Editing a minibinder against a bacterial SRPBCC domain-containing protein

The starting design is a 72-residue minibinder that lays its fourth strand along a strand of the target, a bacterial SRPBCC domain-containing protein. All structures and binding outcomes here are computed, not measured.

Target: MADMLHAIAIEAAPAKVYRALTTAPGLQGWWTGDAKAQARVRSVAVFGFGGGATVFRMRIVKLAPGKRVEWRCLGDDKEWKGTRLRFKLKRRKGGGTELRFTHAGWRSTKGWFRLCNTTWGALMFYLKGYVETGKKRPLFSGKA

Starting binder: MKINYKGFEVEVEEIPLDIKGKIALDFIFTYDPEKITKEEIEEIAEKFLDDQMEEFEKKGIDPVIVAAIEEN

Structure prediction before any mutation:
């Protein structure tokens, strides 16, 4: 059993970070150009890669505006199935947001765990860059 | 490489990020669930993240801190 934990400082208000995590234009700005989402509990966000060759679907299970987002990974990938993605946002003294990200409930570290942990690290910088500059440069284009 | 944090052996691995001017380290906390609860190692890891964020800010470094908690 294993969890991934990440911390990053983002020079923007928590509400701006929250919108980047919960809206389709936001997710398209840092994660994949092929993202669909609505900011509603029980909705399913859909993340496409390689022109749809790979698709991850995630149910939103918790939303607290400017504070928390949590998704549960559905069964598109064996290793991700049943894991949870948790984002905690805290306003920093002096401005900005501290983001704490957790990818929890991995059943093994022998598969994609290490590569995904690395990829999340890169994705945290892409999220920071998008929120701070407004420039859409997702790590994954979403195209084939 | 390994370091010691509050009596825990923490593995440290450099993460090759394709992001110019950014460094990431992966801090791996392995625990024995017969000796310490998951809640306890989570608190230790969270405090470690707090300490690292504070130290990097003092040095003018703008990091992502990457960590894992793994059951033995």
């Amino acid at each position: 059993m294993a969890d991934m934990l990440h911390a990053i400082a983002i020079e923007a208000a928590p509400a701006k970070v929250y919108r980047a995590l919960t809206t389709a234009p936001g997710l398209q700005g840092w994660w994949t150009g092929d993202a669909k989402a609505q900011a509603r509990v029980r909705s399913v966000a859909v993340f496409g890669f390689g022109g749809g060759a790979t698709v991850f679907r995630m149910r939103i299970v918790k939303l607290a505006p400017g504070k928390r987002v949590e998704w549960r990974c559905l069964g598109d990938d064996k290793e991700w199935k049943g894991t949870r993605l948790r984002f905690k946002l805290k306003r920093r003294k002096g401005g900005g947001t501290e983001l704490r990200f957790t990818h929890a409930g991995w059943r093994s570290t022998k598969g994609w765990f290490r590569l995904c942990n690395t990829t999340w690290g890169a994705l945290m910088f892409y999220l920071k860059g998008y929120v701070e500059t407004g420039k859409k440069r997702p790590l994954f284009s979403g195209k084939a | 490489m390994k370091i010691n944090y509050k009596g825990f052996e923490v593995e440290v691995e450099e993460i090759p990020l394709d992001i110019k001017g950014k460094i990431a380290l992966d801090f791996i906390f392995t625990y024995d669930p017969e000796k310490i609860t998951k809640e306890e190692i989570e608190e230790i890891a969270e405090k470690f993240l707090d300490d690292q964020m504070e130290e990097f800010e003092k040095k003018g470094i703008d990091p992502v801190i990457v960590a894992a908690i793994e059951e033995n």

Binder Ile65, Ala67 and Ile69 make backbone hydrogen bonds with target Ala7, Leu5 and Asp3. The binder's first helix covers the target's sheet, with Leu49 resting on target Leu5 and Arg100, and Glu46 and Asp50 forming salt bridges to that arginine. Binder Ile15, Leu17 and Ile19 lie along a target helix around Thr118, Ala122 and Phe125. Each mutant is compared with the baseline, the best design so far, and all edits are to the binder.

As a variant of the baseline, Leu49Trp is a far weaker predicted binder. Leucine sits between the binder's helix and target Leu5 and Arg100, whereas with tryptophan the complex cannot be placed reliably. The large, rigid ring probably does not fit there.

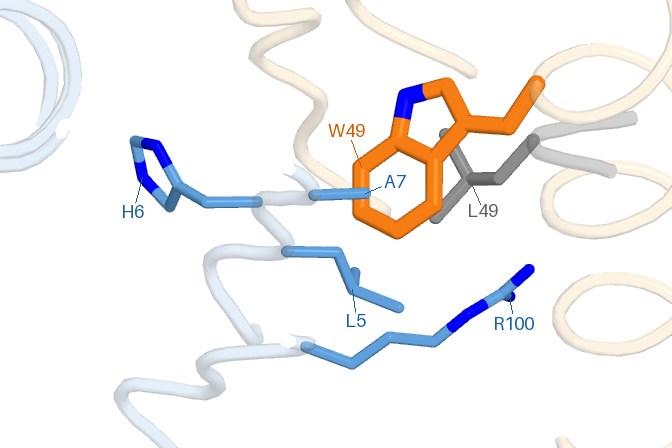
Leu49Trp near target Leu5, His6, Ala7 and Arg100, with the old side chain gray, the new one orange and target residues blue. Dashes in these pictures mark polar contacts in a single prediction; only those that persist from model to model count as bonds in the text.

Applied to the baseline, Lys47Glu is predicted to be binding-neutral. Neither side chain at this helix position keeps in contact with the target, which may be why reversing the charge matters so little.

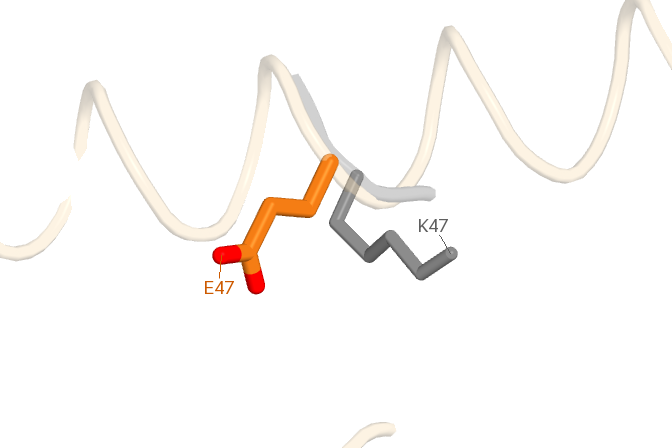
Lys47Glu, with no target residue near enough to draw.

For Ala68Ile, the model expects binding to rise. Both residues touch target Phe113 from the fourth strand, but isoleucine offers more surface, and its branching next to the backbone suits a strand. Either could help. Meanwhile target Arg114 trades binder Glu70 for Glu13 as its salt-bridge partner. This mutant becomes the baseline.

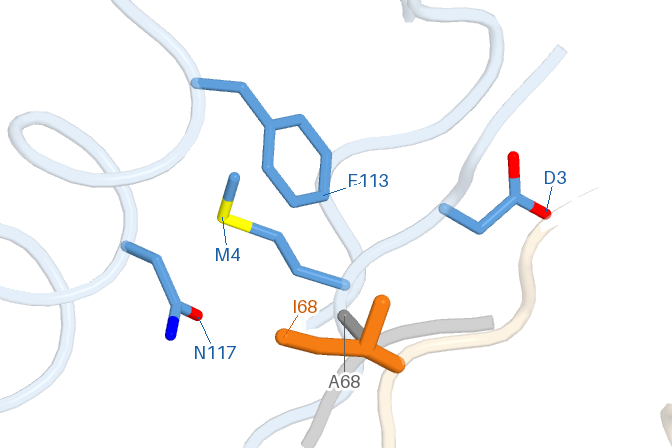
Ala68Ile near target Asp3, Met4, Phe113 and Asn117.

Note on Lys22Trp with Ile65Glu: predicted binding goes down sharply. In the baseline, loop residue Lys22 leans on target Phe125, and the backbone of Ile65 pairs with target Ala7. The mutant has no dependable docked structure. Added bulk in the loop or a charge on the pairing strand could be responsible.

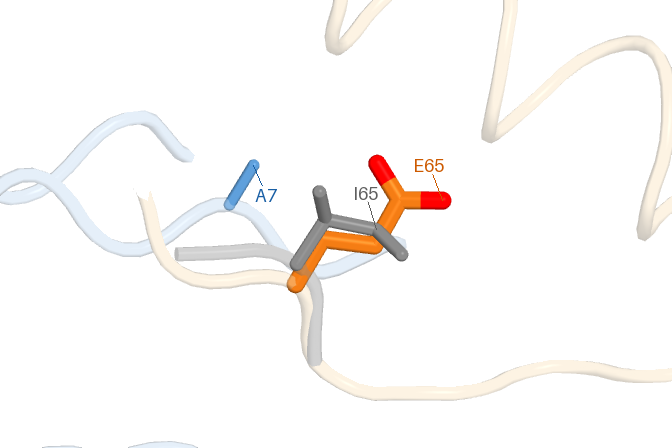
Ile65Glu beside target Ala7.

Provided Leu49Phe and Asp50Ser are present, the binder's hold on the target is expected to loosen. Phenylalanine keeps leucine's contacts with target Leu5, Ala7 and Arg100. Serine replaces aspartate's salt bridges to target Lys90 and Arg100 with a hydrogen bond to the arginine. Lost charge pairing is a plausible cost, though the ring may also crowd the site.

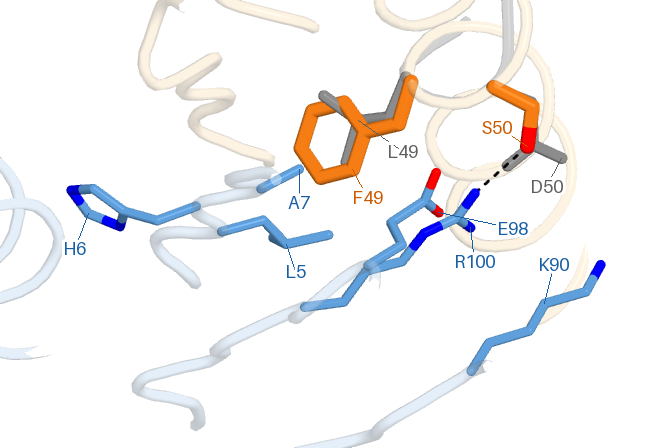
Leu49Phe and Asp50Ser near target Leu5, Ala7, Lys90, Glu98 and Arg100.

Flagging Asp18Glu with Pro63Tyr: probably far looser than the baseline in the prediction. Loop residue Asp18 has no lasting target contact, and Pro63, on the fourth strand, only grazes target Ala7, Ile8 and Phe125. No reliable complex emerges for the mutant. Tyrosine may be too large here, but neither edit is tested alone.

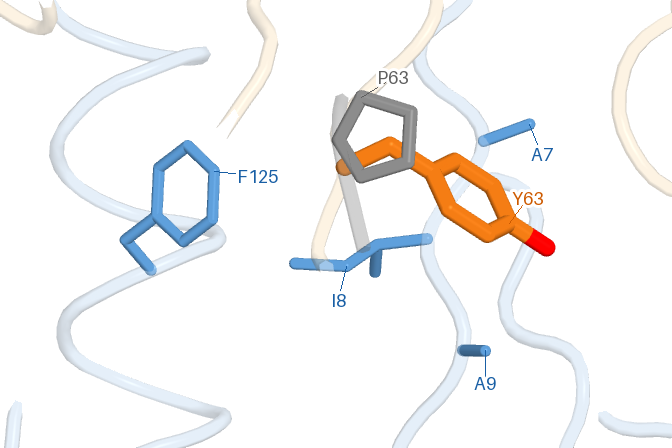
Pro63Tyr near target Ala7, Ile8, Ala9 and Phe125.

As a variant of the baseline, Glu46Tyr is a weaker predicted binder. From the helix, tyrosine packs against target Leu5 and Arg100 and hydrogen-bonds to Thr102 and the backbone of Phe101. However, glutamate's salt bridge to Arg100 disappears, and binder Leu49 loses touch with that arginine. The new contacts apparently do not repay these losses.

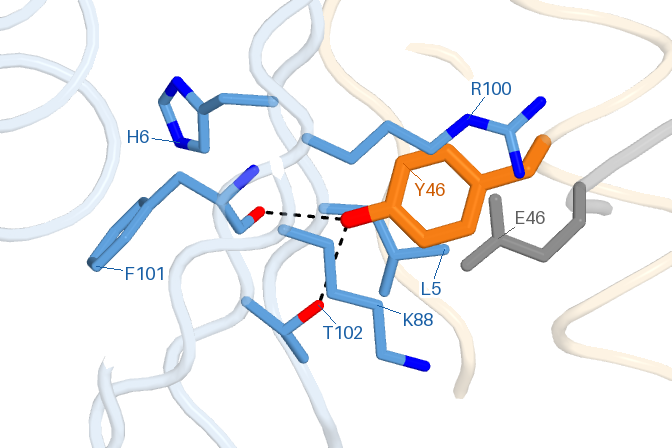
Glu46Tyr near target Leu5, Arg100, Phe101 and Thr102.

Applied to the baseline, Leu17Ile with Ile68Thr is computed to be binding-neutral. Loop position 17 still covers target Gly121, Ala122 and Phe125, and position 68 still meets Phe113. The first swap preserves hydrophobic character and the second preserves branching, which may explain the tolerance. The baseline keeps Leu17 and Ile68.

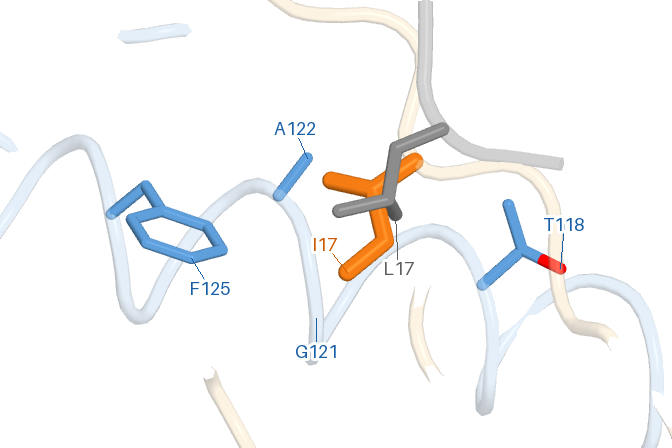
Leu17Ile near target Thr118, Gly121, Ala122 and Phe125.

For Asp26Tyr with Ile65Arg, the model expects binding to fall steeply. On the third strand, tyrosine keeps aspartate's hydrogen bond to target Asn117 and adds bonding to Thr118, but binder Ile15 loses its packing on that threonine. Arg65 retains the backbone pairing with target Ala7 and forms a salt bridge to Glu98, yet lies near the like-charged Arg100. Disturbed packing and repulsion are both possible causes.

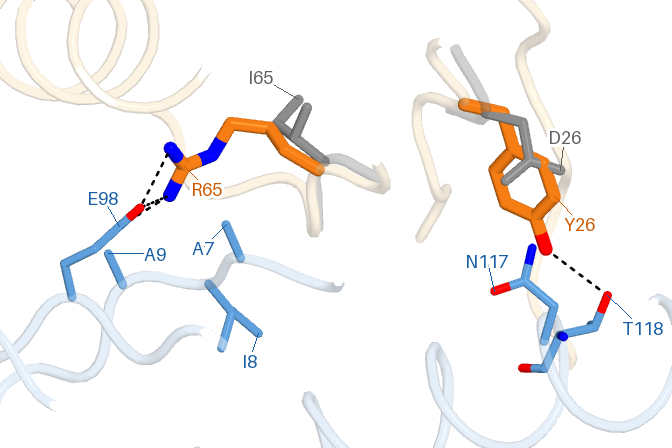
Ile65Arg and Asp26Tyr near target Ala7, Glu98, Asn117 and Thr118.

Note on Pro63Leu: predicted binding goes up substantially. Where proline hardly reached the target, leucine nestles against His6, Gly121, Met124 and Phe125, between the target's strand and helix. Binder Val64 now bonds to the backbone of target Ala7, and Ile65 packs on His6, suggesting that the strand pairing has slipped by one residue. Filling this largely hydrophobic site probably helps, as may removing proline's backbone constraint. This mutant becomes the baseline.

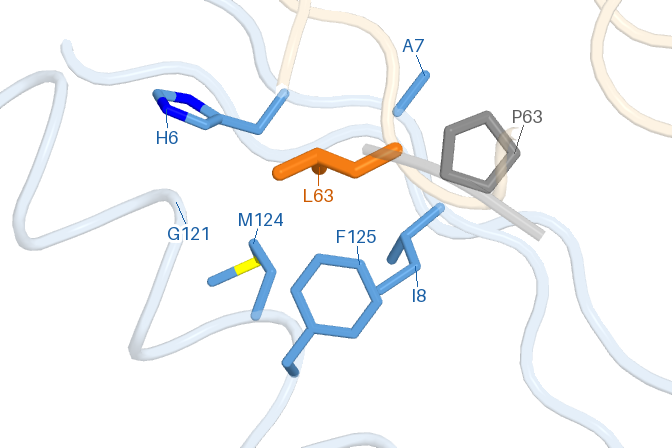
Pro63Leu near target His6, Gly121, Met124 and Phe125.

Provided Leu17Gln is present, the binder's hold is expected to loosen greatly. Leucine covers target Gly121 and Phe125, while glutamine merely brushes Ala122. A polar amide seems a poor substitute on this nonpolar stretch of helix.

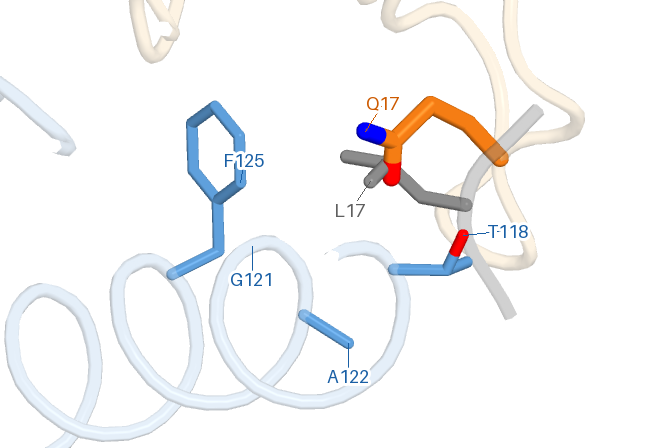
Leu17Gln near target Thr118, Gly121, Ala122 and Phe125.

Flagging Leu17Arg with Lys22Arg: predicted to be far looser than the baseline. Arg22 keeps lysine's contact with target Phe125, but Arg17 leaves Gly121 and Phe125 for Thr118. Binder Ile15 loses target Thr118, and Ile19 loses Phe125 and Tyr126. Together with the glutamine result, this suggests that position 17 holds a hydrophobic patch together, although Arg22 may contribute to the drop.

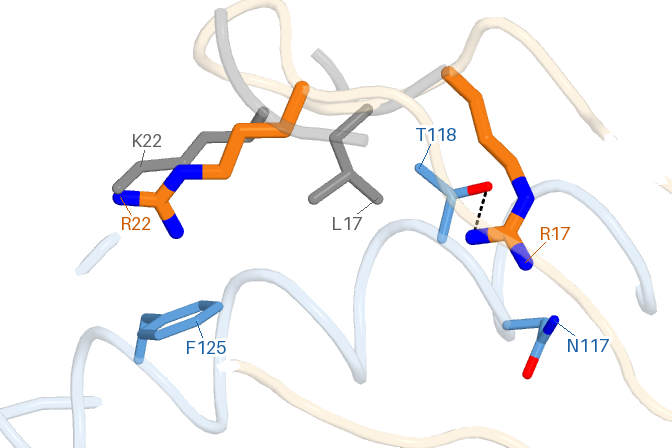
Leu17Arg and Lys22Arg near target Asn117, Thr118 and Phe125, with the old binder laid onto the new pose.

As a variant of the baseline, Leu63Lys is a much weaker predicted binder. Lysine touches the same target residues as leucine, His6, Gly121, Met124 and Phe125, so the contacts alone do not explain the loss. The likely cost is placing a charge in a greasy site without an acidic partner.

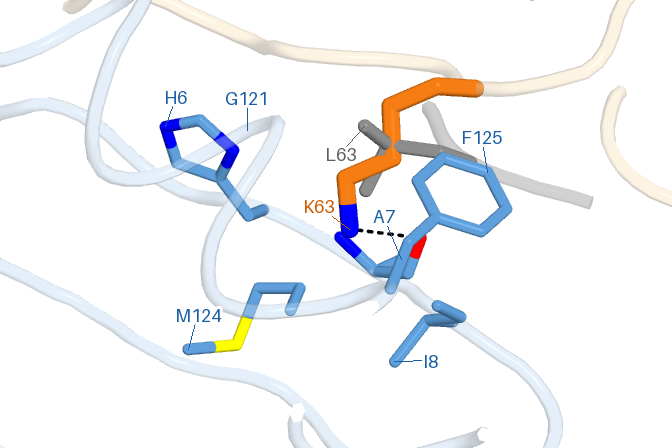
Leu63Lys near target His6, Gly121, Met124 and Phe125.

Applied to the baseline, Lys20Glu with Ala67Asn is predicted to favor binding. Loop position 20 has no persistent target contact in either form. On the fourth strand, alanine only skims target Asp3 and Met4, whereas asparagine packs against Phe113 and hydrogen-bonds to Asn117. That makes asparagine the likelier contributor, though the charge reversal cannot be excluded. Both edits enter the baseline.

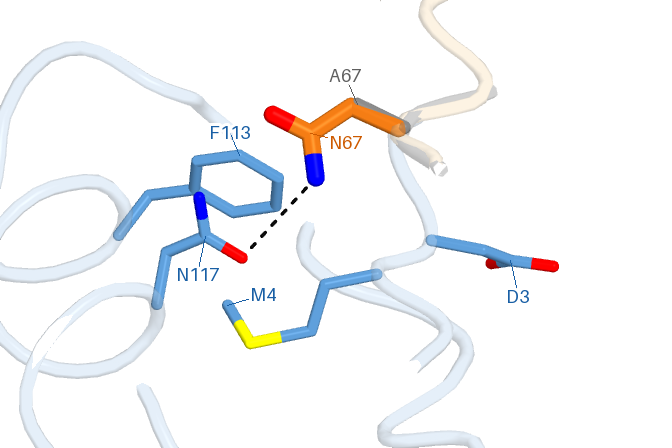
Ala67Asn near target Asp3, Met4, Phe113 and Asn117.

For Leu49Met, the model expects binding to hold. Methionine stays on target Leu5 and exchanges contact with Arg100 for Ala7. A flexible hydrophobic chain close to leucine's size seems to fit where the aromatic rings may not. Leu49 stays in the baseline.

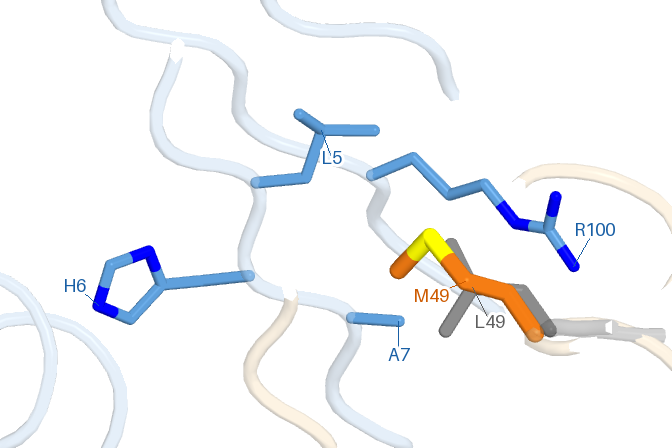
Leu49Met near target Leu5, His6, Ala7 and Arg100.

Note on Glu40Asp with Leu49Met: predicted binding stays put. Helix position 40 keeps its charge and makes no regular target contact before or after. Methionine again leaves target Arg100, here lying on Leu5, His6 and Ala7. Shortening the acid appears to add nothing to the methionine swap.

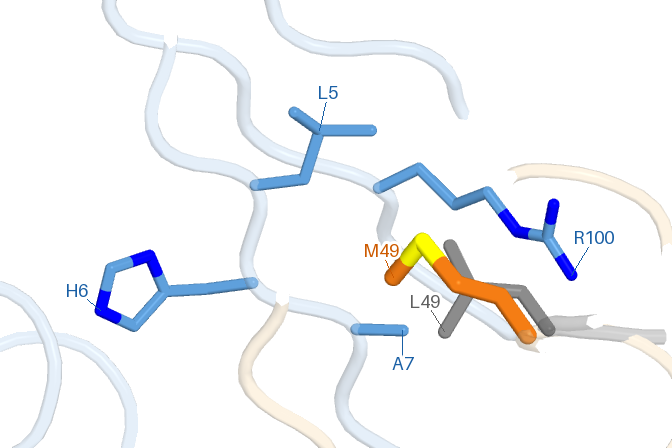
Leu49Met near target Leu5, His6, Ala7 and Arg100, in the mutant also carrying Glu40Asp.

Provided Asp62Leu is present, the binder's grip is expected to stay about the same. This loop residue keeps its backbone hydrogen bond with target Ala9 and its packing on Phe125, losing contact with Lys128. The backbone seems to matter more here than the side chain's charge.

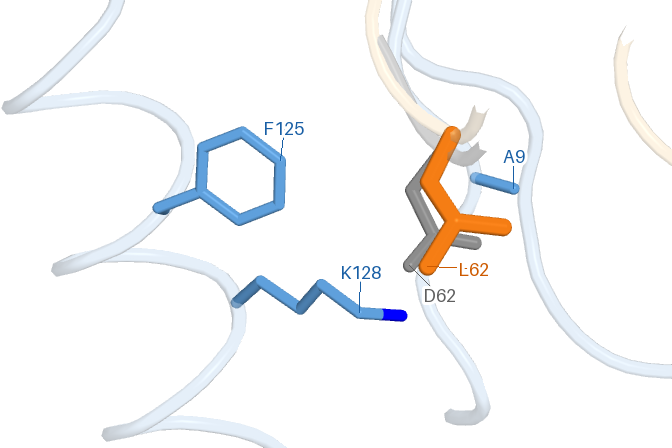
Asp62Leu near target Ala9, Phe125 and Lys128.

Flagging Ile15Lys with Leu49Met: likely looser than the baseline, by the model's estimate. From the second strand, isoleucine packs on target Thr118, but lysine only grazes Arg114, Asn117 and Thr118. Methionine lies on target Leu5, His6 and Ala7 as before. Since Leu49Met alone is neutral, the lysine probably causes the loss, by giving up packing and bringing positive charge toward target Arg114.

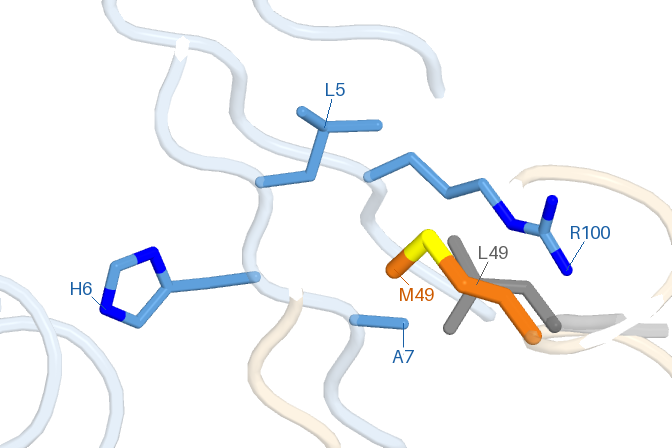
Leu49Met near target Leu5, His6, Ala7 and Arg100, in the mutant also carrying Ile15Lys.

As a variant of the baseline, Glu70Lys is predicted to bind about equally well. At the end of the fourth strand, both residues pack on target Met1 and hydrogen-bond with it backbone to backbone. Neither interaction needs a particular charge, which probably explains the indifference.

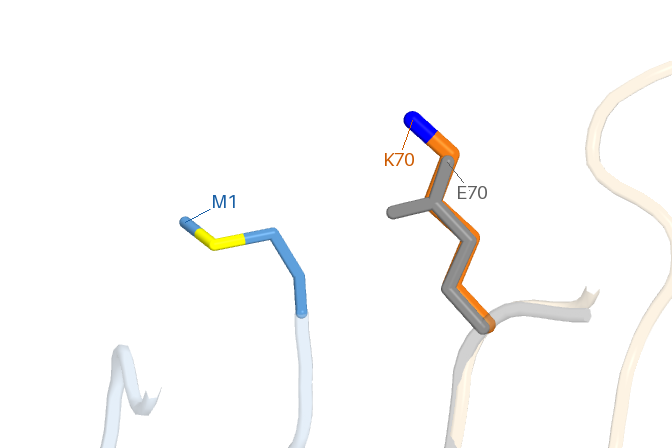
Glu70Lys beside target Met1.

The best design overall carries Lys20Glu, Pro63Leu, Ala67Asn and Ala68Ile. It has a confidently modelled interface and is predicted to bind far better than the starting design.

Final binder: MKINYKGFEVEVEEIPLDIEGKIALDFIFTYDPEKITKEEIEEIAEKFLDDQMEEFEKKGIDLVIVNIIEEN

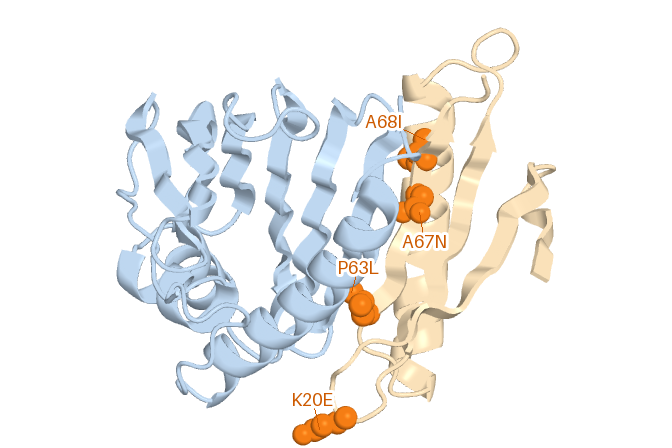
The final complex, with the target pale blue, the binder pale orange and side chains that differ from the start as orange spheres.

Against this target, the predictions favor a paired strand supported by hydrophobic packing on both sides. Binder residues 62, 64, 66, 68 and 70 bond through their backbones to target Ala9, Ala7, Leu5, Asp3 and Met1. The clearest side-chain preference is leucine at binder position 63, against target His6, Gly121, Met124 and Phe125. The target helix also favors aliphatic residues at binder positions 15 and 17, with Ile19 alongside, and position 49 suits leucine or methionine over target Leu5.

Around this core, the predictions support a branched residue at binder position 68 and, more tentatively, asparagine at 67 facing target Phe113 and Asn117. Acids at binder positions 46 and 50, near target Arg100, look worth keeping, while 40, 47, 62 and 70 tolerate the swaps tried. The predictions argue against polar or charged side chains at 17, lysine at 15 or 63, and tryptophan at 49. Aromatic rings at 49 and 63 more generally, and charges at 65, also look risky, though that evidence comes from mutants with paired edits.